# Tuning an antibody against a Sel1 repeat protein

A histidine sits among glycines in a short loop, next to helices rich in leucine and methionine. This is the site our antibody Fv addresses on a Sel1 repeat family protein from a Methylococcales bacterium. Every structure and binding effect described here is computed, and none has been measured.

Target sequence: MNSIESAQQYLTVAETGDVQAQFTLALMYANGHGGLVKDYIFAHKWATMAAMNGNAEAAMLVELLIPQMTHQAIEESRKMIRNCKSNKL

Starting design: VH: EVQLVESGGGLVQPGGSLRLSCAASGFTSSFYSINWVRQAPGKGLEWVANIEMITSLKYYVDSVRGRFTISRDNAKNSLYLQMNSLRAEDTAVYYCAREPLIPVYGDTPGFDYWGQGTLVTVSS VL: DIQMTQSPSTLSASVGDRVTITCRASQSISNELAWYQQKPRKAPKLLIYKASSLQSGVPSRFSGSGSGTEFTLTISSLQPDDFATYYCQQYLMLPYTFGGGTKVEIK

Co-folded model of the target and the binder:
Amino acid sequence: MNSIESAQQYLTVAETGDVQAQFTLALMYANGHGGLVKDYIFAHKWATMAAMNGNAEAAMLVELLIPQMTHQAIEESRKMIRNCKSNKL
Amino acid sequence: EVQLVESGGGLVQPGGSLRLSCAASGFTSSFYSINWVRQAPGKGLEWVANIEMITSLKYYVDSVRGRFTISRDNAKNSLYLQMNSLRAEDTAVYYCAREPLIPVYGDTPGFDYWGQGTLVTVSS
Amino acid sequence: DIQMTQSPSTLSASVGDRVTITCRASQSISNELAWYQQKPRKAPKLLIYKASSLQSGVPSRFSGSGSGTEFTLTISSLQPDDFATYYCQQYLMLPYTFGGGTKVEIK
């Protein structure tokens, strides 16, 4: 049974590369669930990471998010994604 | 042609149990949540629970956590709200309502379709 | 939790009046606010989403404004069909919360 404040456990697992946790976290950010405040920048970041790892629902979520984001917000998310890939080295 | 129909309300004693149903038709269960919202007689609206249809994650307001459980039957396109350890303060009309999670070509967040509601009365 | 406070709780008005209902959030909710209309023994009906966007099929006499912590629903010329109770709701984060309601009655 998930509580309203369940996002921390998904963040921990998503950081290990778990694709379903990444998609779940992205949807939490998109909707303000799991104790999070709505944040399309983080939603786009986590959805993009899950999509790159083959999650088809996450790829669809990215396409739904983009028209609702400014170019600046998309670029901020892309910077976060680049930083995550860099740190995995 | 989105339709939501609640059923299963009735009279129950304190400490008892009741299961509500929300029958859904006219949409897929991809990028939507279904929310349970209740309204005590003569009172305002209170959000109770949410299920994200694509992840199956469930969220509950603190006052019902551990007592209420959402489950689903994908074959029937139905959701259930199992209500255990019922209290007088749970007396309300219970609605299920649709929430689009990422609406396309327009922002229609909020609860765009509602069922008619089902009355739950918890009384000795 | 984000508390939503509506005012007034009850409002008497005549057909043709301009009606204004206010909703305040205990913290900033940006524009993540909806307005609902509810008639007796009926389910709520979505009127406004994102503070100011009109839902399809809702008459243009309804409008919403505001952002952050203060929001207003306006009915520019009240019609007989508009006597109802109105609720604001934030959906920035769970738990979603509603205002206490504003009942609009005939004067």

HC and LC denote the antibody's heavy and light chains, each numbered sequentially. Every round is compared with the parent sequence, the best design up to that point.

## Round 1: HC valine 104 to glutamine

HC Val104, in CDR-H3, packs against target Leu64. Is the interaction likely to be reinforced by glutamine here?

Prediction: No, likely undermined. Glutamine still reaches Leu64, but HC Ile102 loses target Tyr40, and HC Trp47 and Tyr59 lose target Ile4. The cost may lie in these indirect changes.

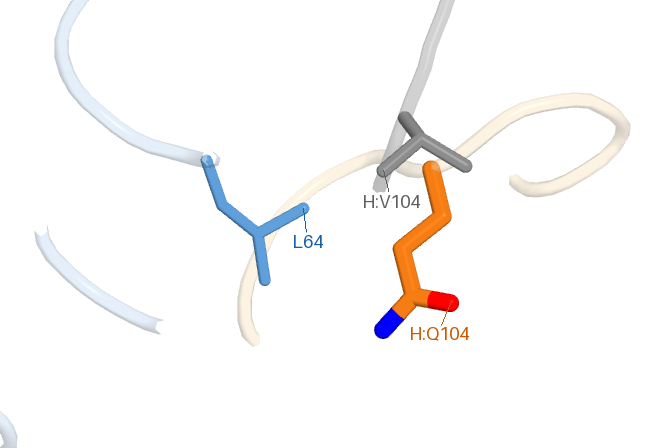
HC valine 104 to glutamine beside target Leu64, with the old side chain gray, the new one orange and target residues blue. Each close-up shows one of several predicted models, with close polar atoms joined by dashes; only those that persist from model to model count as bonds in the text.

## Round 2: HC aspartate 107 to serine

HC Asp107, in CDR-H3, has no steady target contact. True or false: the serine variant should bind less tightly than the parent sequence.

Prediction: False; binding is roughly equal. Serine makes no steady contact either, so the charge seems dispensable.

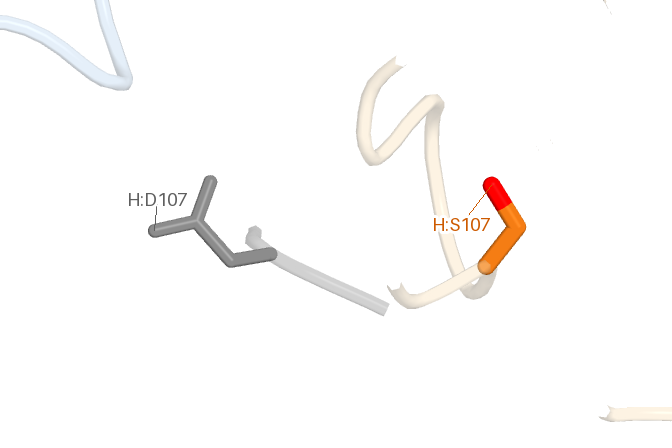
HC aspartate 107 to serine, with the old binder laid onto the new pose and no target residue close enough to draw.

## Round 3: HC lysine 58 to threonine

Consider threonine in place of HC Lys58, a CDR-H2 residue that only grazes target Asn2. Does it raise, lower or preserve binding?

Prediction: It preserves it. Threonine grazes Asn2 too, and so faint a contact probably contributes little.

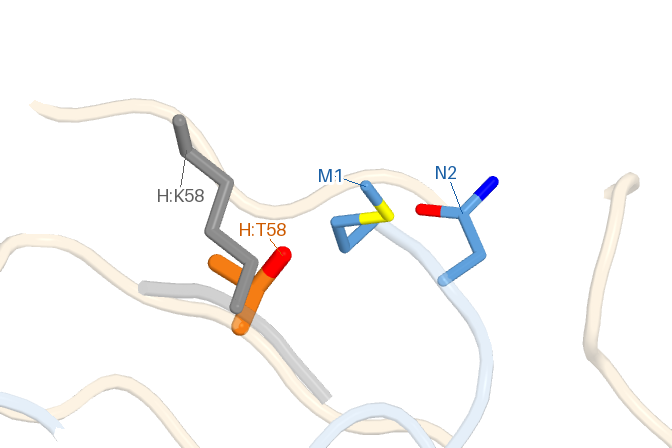
HC lysine 58 to threonine, near target Met1 and Asn2.

## Round 4: HC threonine 55 to isoleucine and HC isoleucine 102 to leucine

HC Thr55, in CDR-H2, brushes target Phe23, Thr24 and Leu27, while HC Ile102, in CDR-H3, packs against target Tyr40, Leu61 and Leu64. Is this pair likely to reinforce the interaction?

Prediction: No, it likely undermines it. HC Ile55 settles on Thr24 and Leu27, and HC Leu102 trades Leu61 for target Leu65. Some neighbours gain packing, but HC Glu52 loses its hold on target His33. Neither mutation can be blamed alone.

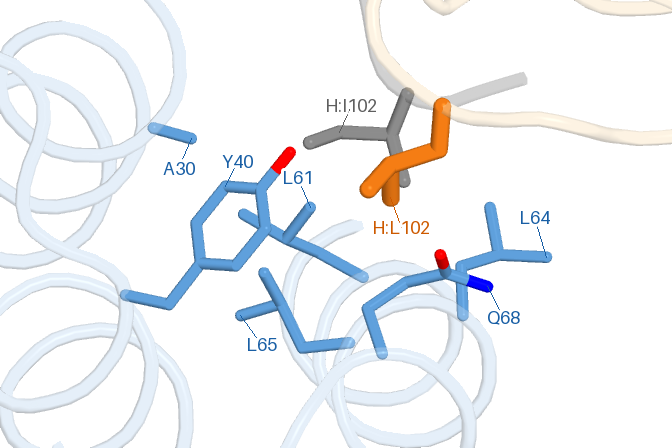
HC isoleucine 102 to leucine, with target Tyr40, Leu61, Leu64 and Leu65.

## Round 5: HC leucine 101 to glutamine

HC Leu101, in CDR-H3, rests on target Leu27 and Asn31. True or false: the glutamine variant should bind less tightly than its parent.

Prediction: True, it binds less tightly. Glutamine keeps Asn31 but loses Leu27, and packing on target Ile4 and Thr24 thins elsewhere. A polar amide is probably a poor partner for Leu27.

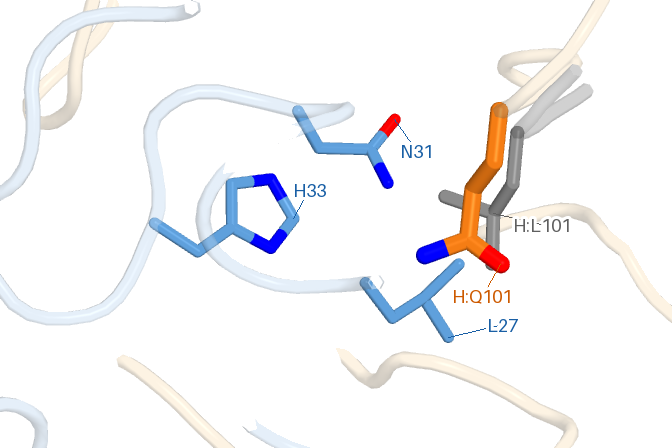
HC leucine 101 to glutamine, with target Leu27, Asn31 and His33.

## Round 6: HC valine 104 to glycine

Consider glycine, which removes the side chain that HC Val104 lays against target Leu64. Does binding rise, fall or hold?

Prediction: It holds. Glycine scarcely reaches Leu64, and HC Ile102 loses target Tyr40. Valine's packing appears to matter little.

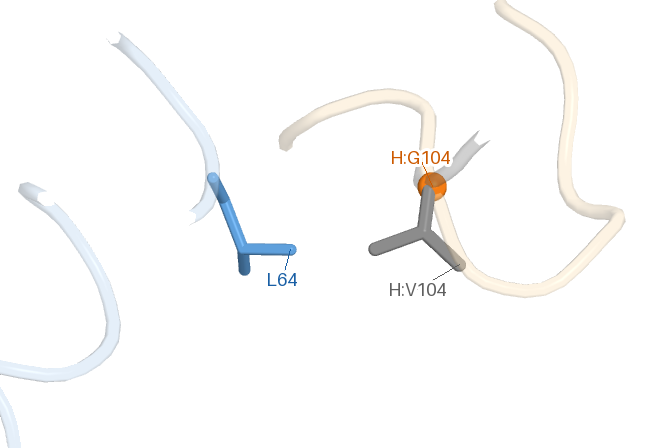
HC valine 104 to glycine, beside target Leu64.

## Round 7: HC phenylalanine 31 to isoleucine and HC serine 33 to histidine

In CDR-H1, HC Phe31 lies against target Phe23, Leu27, Met60, Leu61 and Leu64, while HC Ser33 skims target His33. Are these mutations likely to reinforce the interaction?

Prediction: No, they likely undermine it severely. No reliable bound arrangement emerges. Losing the phenyl ring, crowding the interface with histidine, or both could be responsible.

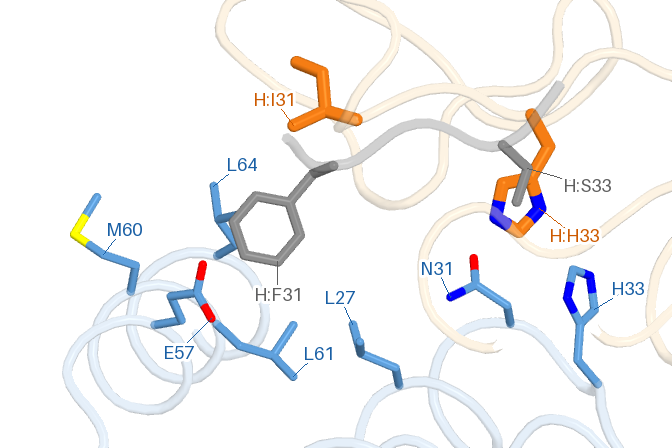
HC phenylalanine 31 to isoleucine and HC serine 33 to histidine, with target Leu27, His33, Met60, Leu61 and Leu64.

## Round 8: HC phenylalanine 31 to isoleucine and LC tyrosine 96 to lysine

HC Phe31 covers the hydrophobic patch just described, and LC Tyr96, in CDR-L3, hydrogen-bonds to target His33. True or false: this variant should bind less tightly than the parent sequence.

Prediction: True, binding is weaker. LC Lys96 keeps a bond to His33 and adds one to the target Asn31 backbone, but HC Ile31 only brushes target Leu64. Isoleucine may be too small to span the patch, though neither mutation is tested alone.

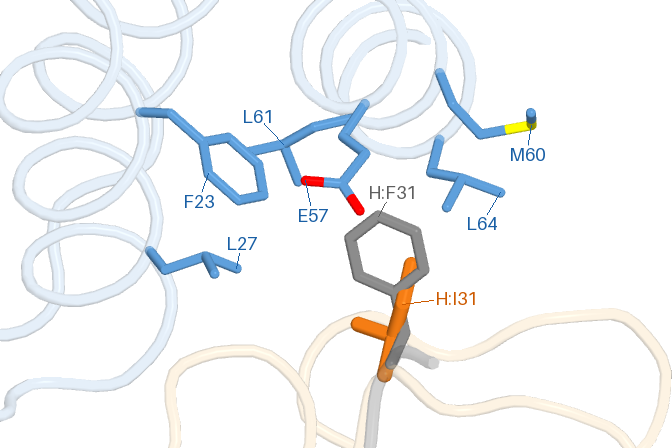
HC phenylalanine 31 to isoleucine, facing target Phe23, Leu27, Met60, Leu61 and Leu64.

## Round 9: HC leucine 101 to glutamate and LC leucine 94 to glutamate

HC Leu101 touches target Leu27 and Asn31. LC Leu94, in CDR-L3, packs against target Ile4 and His33 and forms a backbone hydrogen bond with target Gly32. Consider glutamate at both: does it raise, lower or preserve binding?

Prediction: It lowers it sharply, leaving no dependable model of the complex. Burying charges where leucines sat is probably costly, but the two effects cannot be separated.

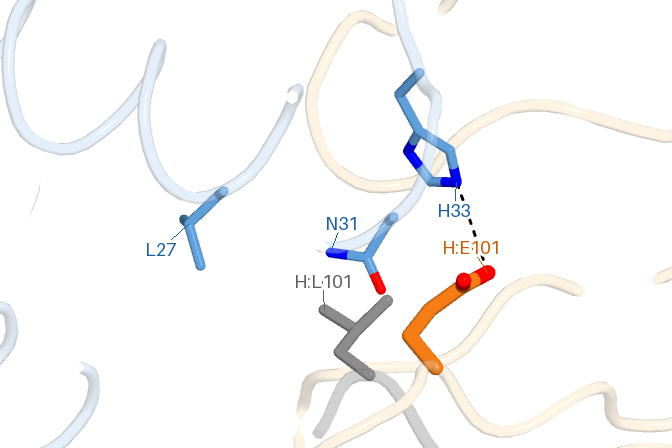
HC leucine 101 to glutamate, with target Leu27, Asn31 and His33.

## Round 10: HC leucine 57 to arginine

HC Leu57, in CDR-H2, nestles against target Tyr10 and Thr24. Is arginine likely to reinforce the interaction?

Prediction: No, it likely undermines it badly. The antibody can no longer be placed with confidence. A long, charged side chain plausibly fits poorly against these helices.

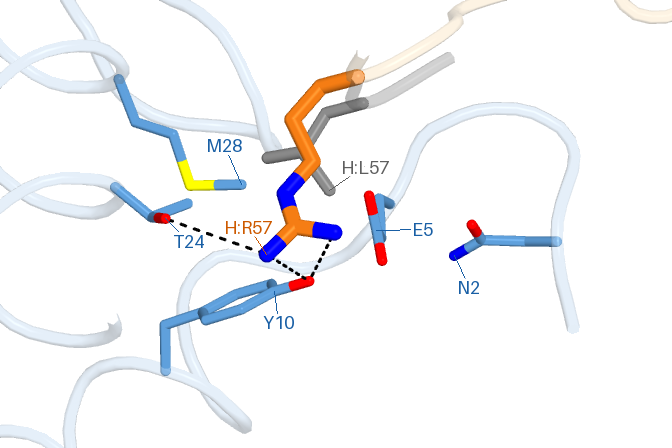
HC leucine 57 to arginine, near target Tyr10, Thr24 and Met28.

## Round 11: LC leucine 94 to lysine

LC Leu94 meets target Ile4, Gly32 and His33. True or false: the lysine variant should bind less tightly than its parent.

Prediction: True, it binds less tightly. Lysine loses the Gly32 backbone bond and hardly touches His33. The antibody shifts, gaining CDR-H2 contacts but pulling HC Phe31 off target Met60, Leu61 and Leu64. Leucine may therefore help position the whole Fv.

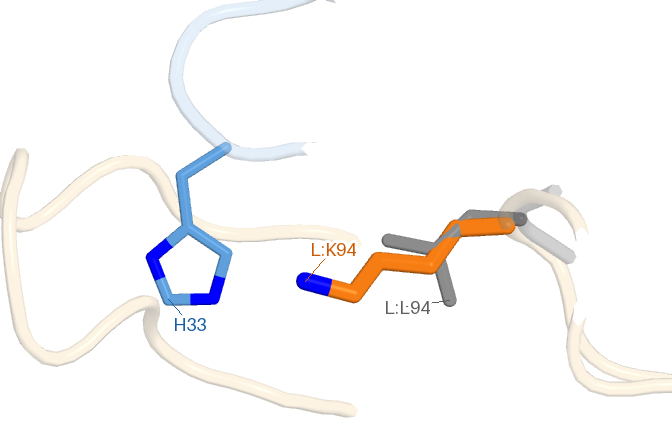
LC leucine 94 to lysine beside target His33, with the old binder laid onto the new pose.

## Round 12: LC leucine 94 to tyrosine

Consider an uncharged ring where LC Leu94 meets target Ile4 and the His33 loop. Does tyrosine raise, lower or preserve binding?

Prediction: It lowers it greatly, and no trustworthy pose remains. With the lysine result, this suggests that the spot needs a compact nonpolar side chain.

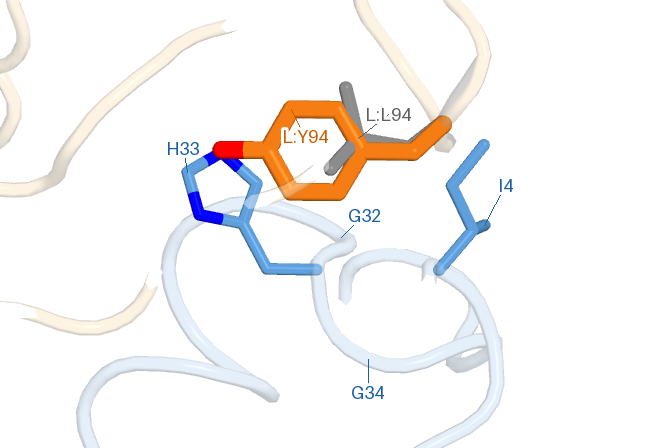
LC leucine 94 to tyrosine, with the variant laid onto the earlier pose beside target Ile4, Gly32, His33 and Gly34.

## Round 13: HC tyrosine 59 to isoleucine

HC Tyr59, in CDR-H2, lies against target Ile4, His33 and Gly34. Is the interaction likely to be reinforced by isoleucine?

Prediction: No, likely much undermined. The bound arrangement becomes uncertain, so contacts offer no explanation. Isoleucine branches close to the backbone and may fit awkwardly in this parent.

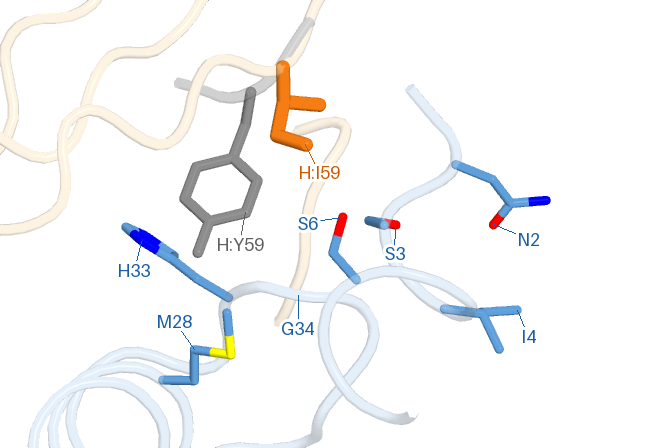
HC tyrosine 59 to isoleucine, near target Ile4, His33 and Gly34.

## Round 14: HC valine 104 to glutamine and LC tyrosine 96 to histidine

HC Val104 touches target Leu64, and LC Tyr96 hydrogen-bonds to target His33. True or false: this variant should bind less tightly than the parent sequence.

Prediction: False; it binds more tightly, and both mutations enter the parent sequence. HC Gln104 stays on Leu64, LC His96 has no steady contact, and some packing on target Ile4 and Tyr40 disappears. These contacts do not explain the gain. Since glutamine alone was unfavorable, the histidine or the combination is probably responsible.

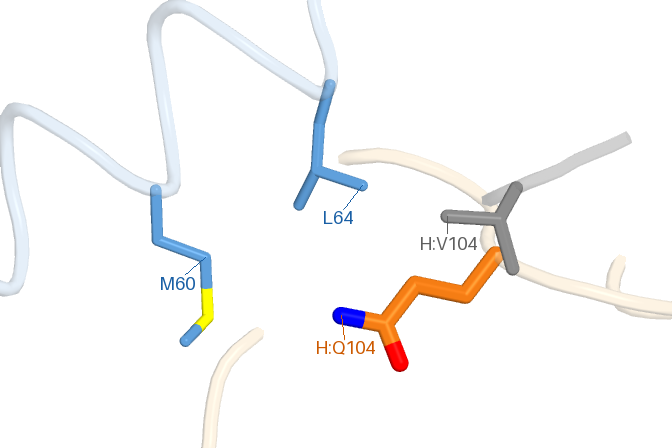
HC valine 104 to glutamine, with target Met60 and Leu64.

## Round 15: HC glutamate 52 to leucine

HC Glu52, in CDR-H2, packs against target His33 and hydrogen-bonds to it. Consider leucine: does it raise, lower or preserve binding?

Prediction: It raises it, and the mutation is carried forward. HC Leu52 and Ile54 now pack on target Leu27, which HC Leu101 releases. HC Thr55 gains target Phe23, and HC Asn50 bonds to target Asn31. Covering Leu27 without burying a charge probably outweighs the lost hydrogen bond.

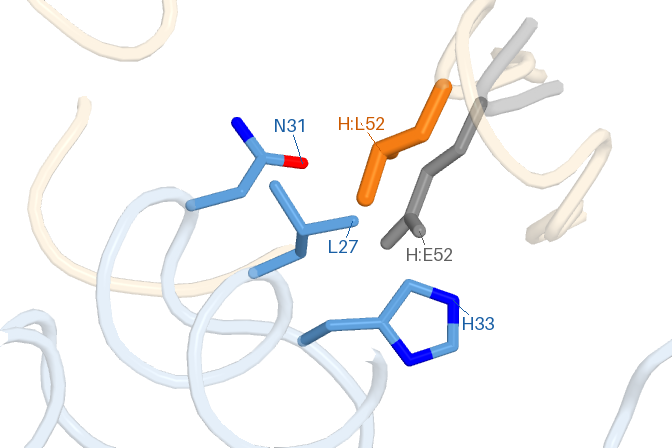
HC glutamate 52 to leucine, with target Leu27, Asn31 and His33.

## Round 16: HC isoleucine 102 to valine

In the current parent, HC Ile102 contacts target Tyr40, Leu61, Leu64 and Leu65. Is valine likely to reinforce the interaction?

Prediction: Yes, likely reinforced, and valine joins the parent sequence. It gives up Leu61 and keeps the rest. Leucine had the same partners in round 4, so contacts alone do not explain the gain; the smaller side chain may simply sit more comfortably.

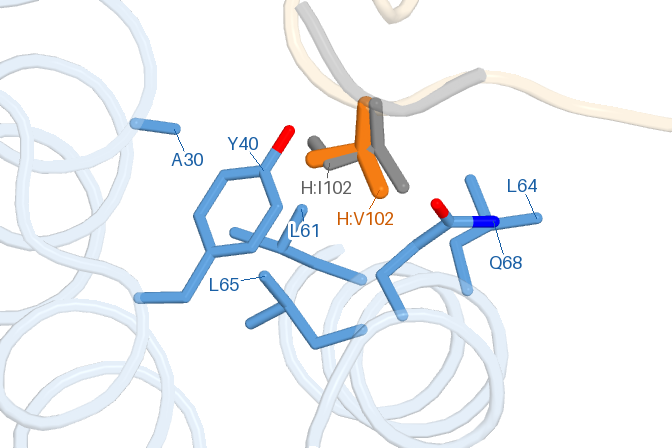
HC isoleucine 102 to valine, with target Tyr40, Leu61, Leu64 and Leu65.

## Round 17: HC threonine 55 to isoleucine and HC tyrosine 105 to glutamate

HC Thr55 now packs on target Phe23 and Leu27, while HC Tyr105, in CDR-H3, has no steady contact. True or false: this variant should bind less tightly than its parent.

Prediction: False; binding is roughly equal, and the parent stands. HC Ile55 adds target Thr24, and HC Glu105 finds no steady partner. The extra packing brings no evident benefit in this pairing.

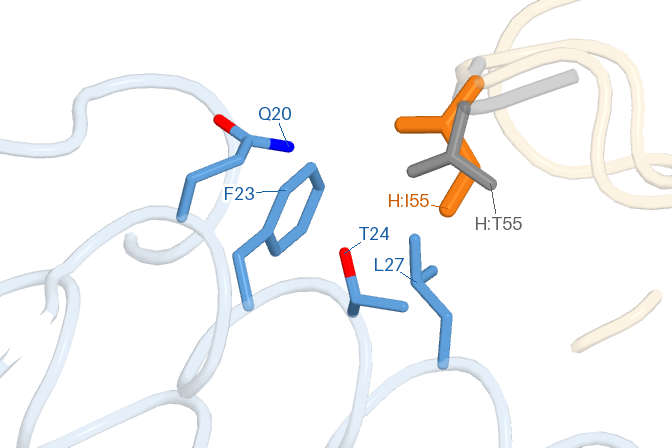
HC threonine 55 to isoleucine, with target Gln20, Phe23, Thr24 and Leu27.

## Round 18: HC tyrosine 59 to leucine

Consider leucine for HC Tyr59, which now packs only against target His33. Does it raise, lower or preserve binding?

Prediction: It preserves it, and the parent stays unchanged. Leucine touches target Ser3 instead, while HC Asn50 and Leu52 lose target Asn31. The ring is evidently optional here. The contrast with isoleucine could reflect either side-chain shape or the changed parent.

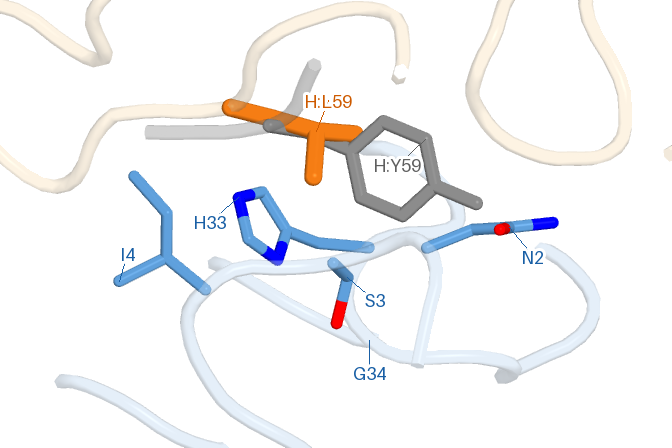
HC tyrosine 59 to leucine, near target Ser3, Ile4, His33 and Gly34.

## What this target wants

The best design comes from round 16 and is predicted to bind far better than the start, with a confidently modelled interface. It carries HC glutamate 52 to leucine, HC isoleucine 102 to valine, HC valine 104 to glutamine and LC tyrosine 96 to histidine.

Final design: VH: EVQLVESGGGLVQPGGSLRLSCAASGFTSSFYSINWVRQAPGKGLEWVANILMITSLKYYVDSVRGRFTISRDNAKNSLYLQMNSLRAEDTAVYYCAREPLVPQYGDTPGFDYWGQGTLVTVSS VL: DIQMTQSPSTLSASVGDRVTITCRASQSISNELAWYQQKPRKAPKLLIYKASSLQSGVPSRFSGSGSGTEFTLTISSLQPDDFATYYCQQYLMLPHTFGGGTKVEIK

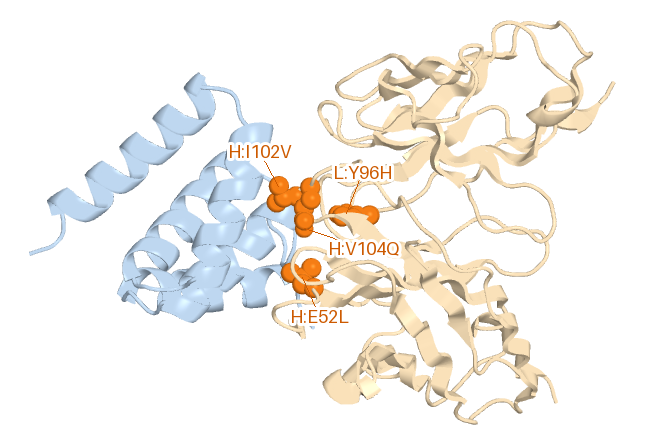
The final complex, with the target pale blue, the binder pale orange and side chains that differ from the start as orange spheres.

On the target's helices, the predictions favor hydrophobic cover: HC Phe31 across the patch from Phe23 to Leu64, HC Leu52 and Ile54 on Leu27, and a small HC Val102 against Tyr40, Leu64 and Leu65. Leucine is also preferred to the polar or charged alternatives tried at HC 57 and 101.

Along the target's loop, they favor LC Leu94 against Gly32 and His33. In the final model, HC Asn50 and Glu99 hydrogen-bond to target Asn31, and LC His96 bonds to its backbone. Target Lys38 forms a salt bridge with LC Glu32 and a backbone bond with LC Leu92, though neither residue was varied.

The predictions discourage charge at HC 52, HC 57 and LC 94, a bulky ring at LC 94, and isoleucine at HC 59 or, in the pairs tried, HC 31. Side-chain hydrogen bonds to target His33 appear expendable, and mutations at HC 58 and 107, which have little or no contact, offer no predicted gain.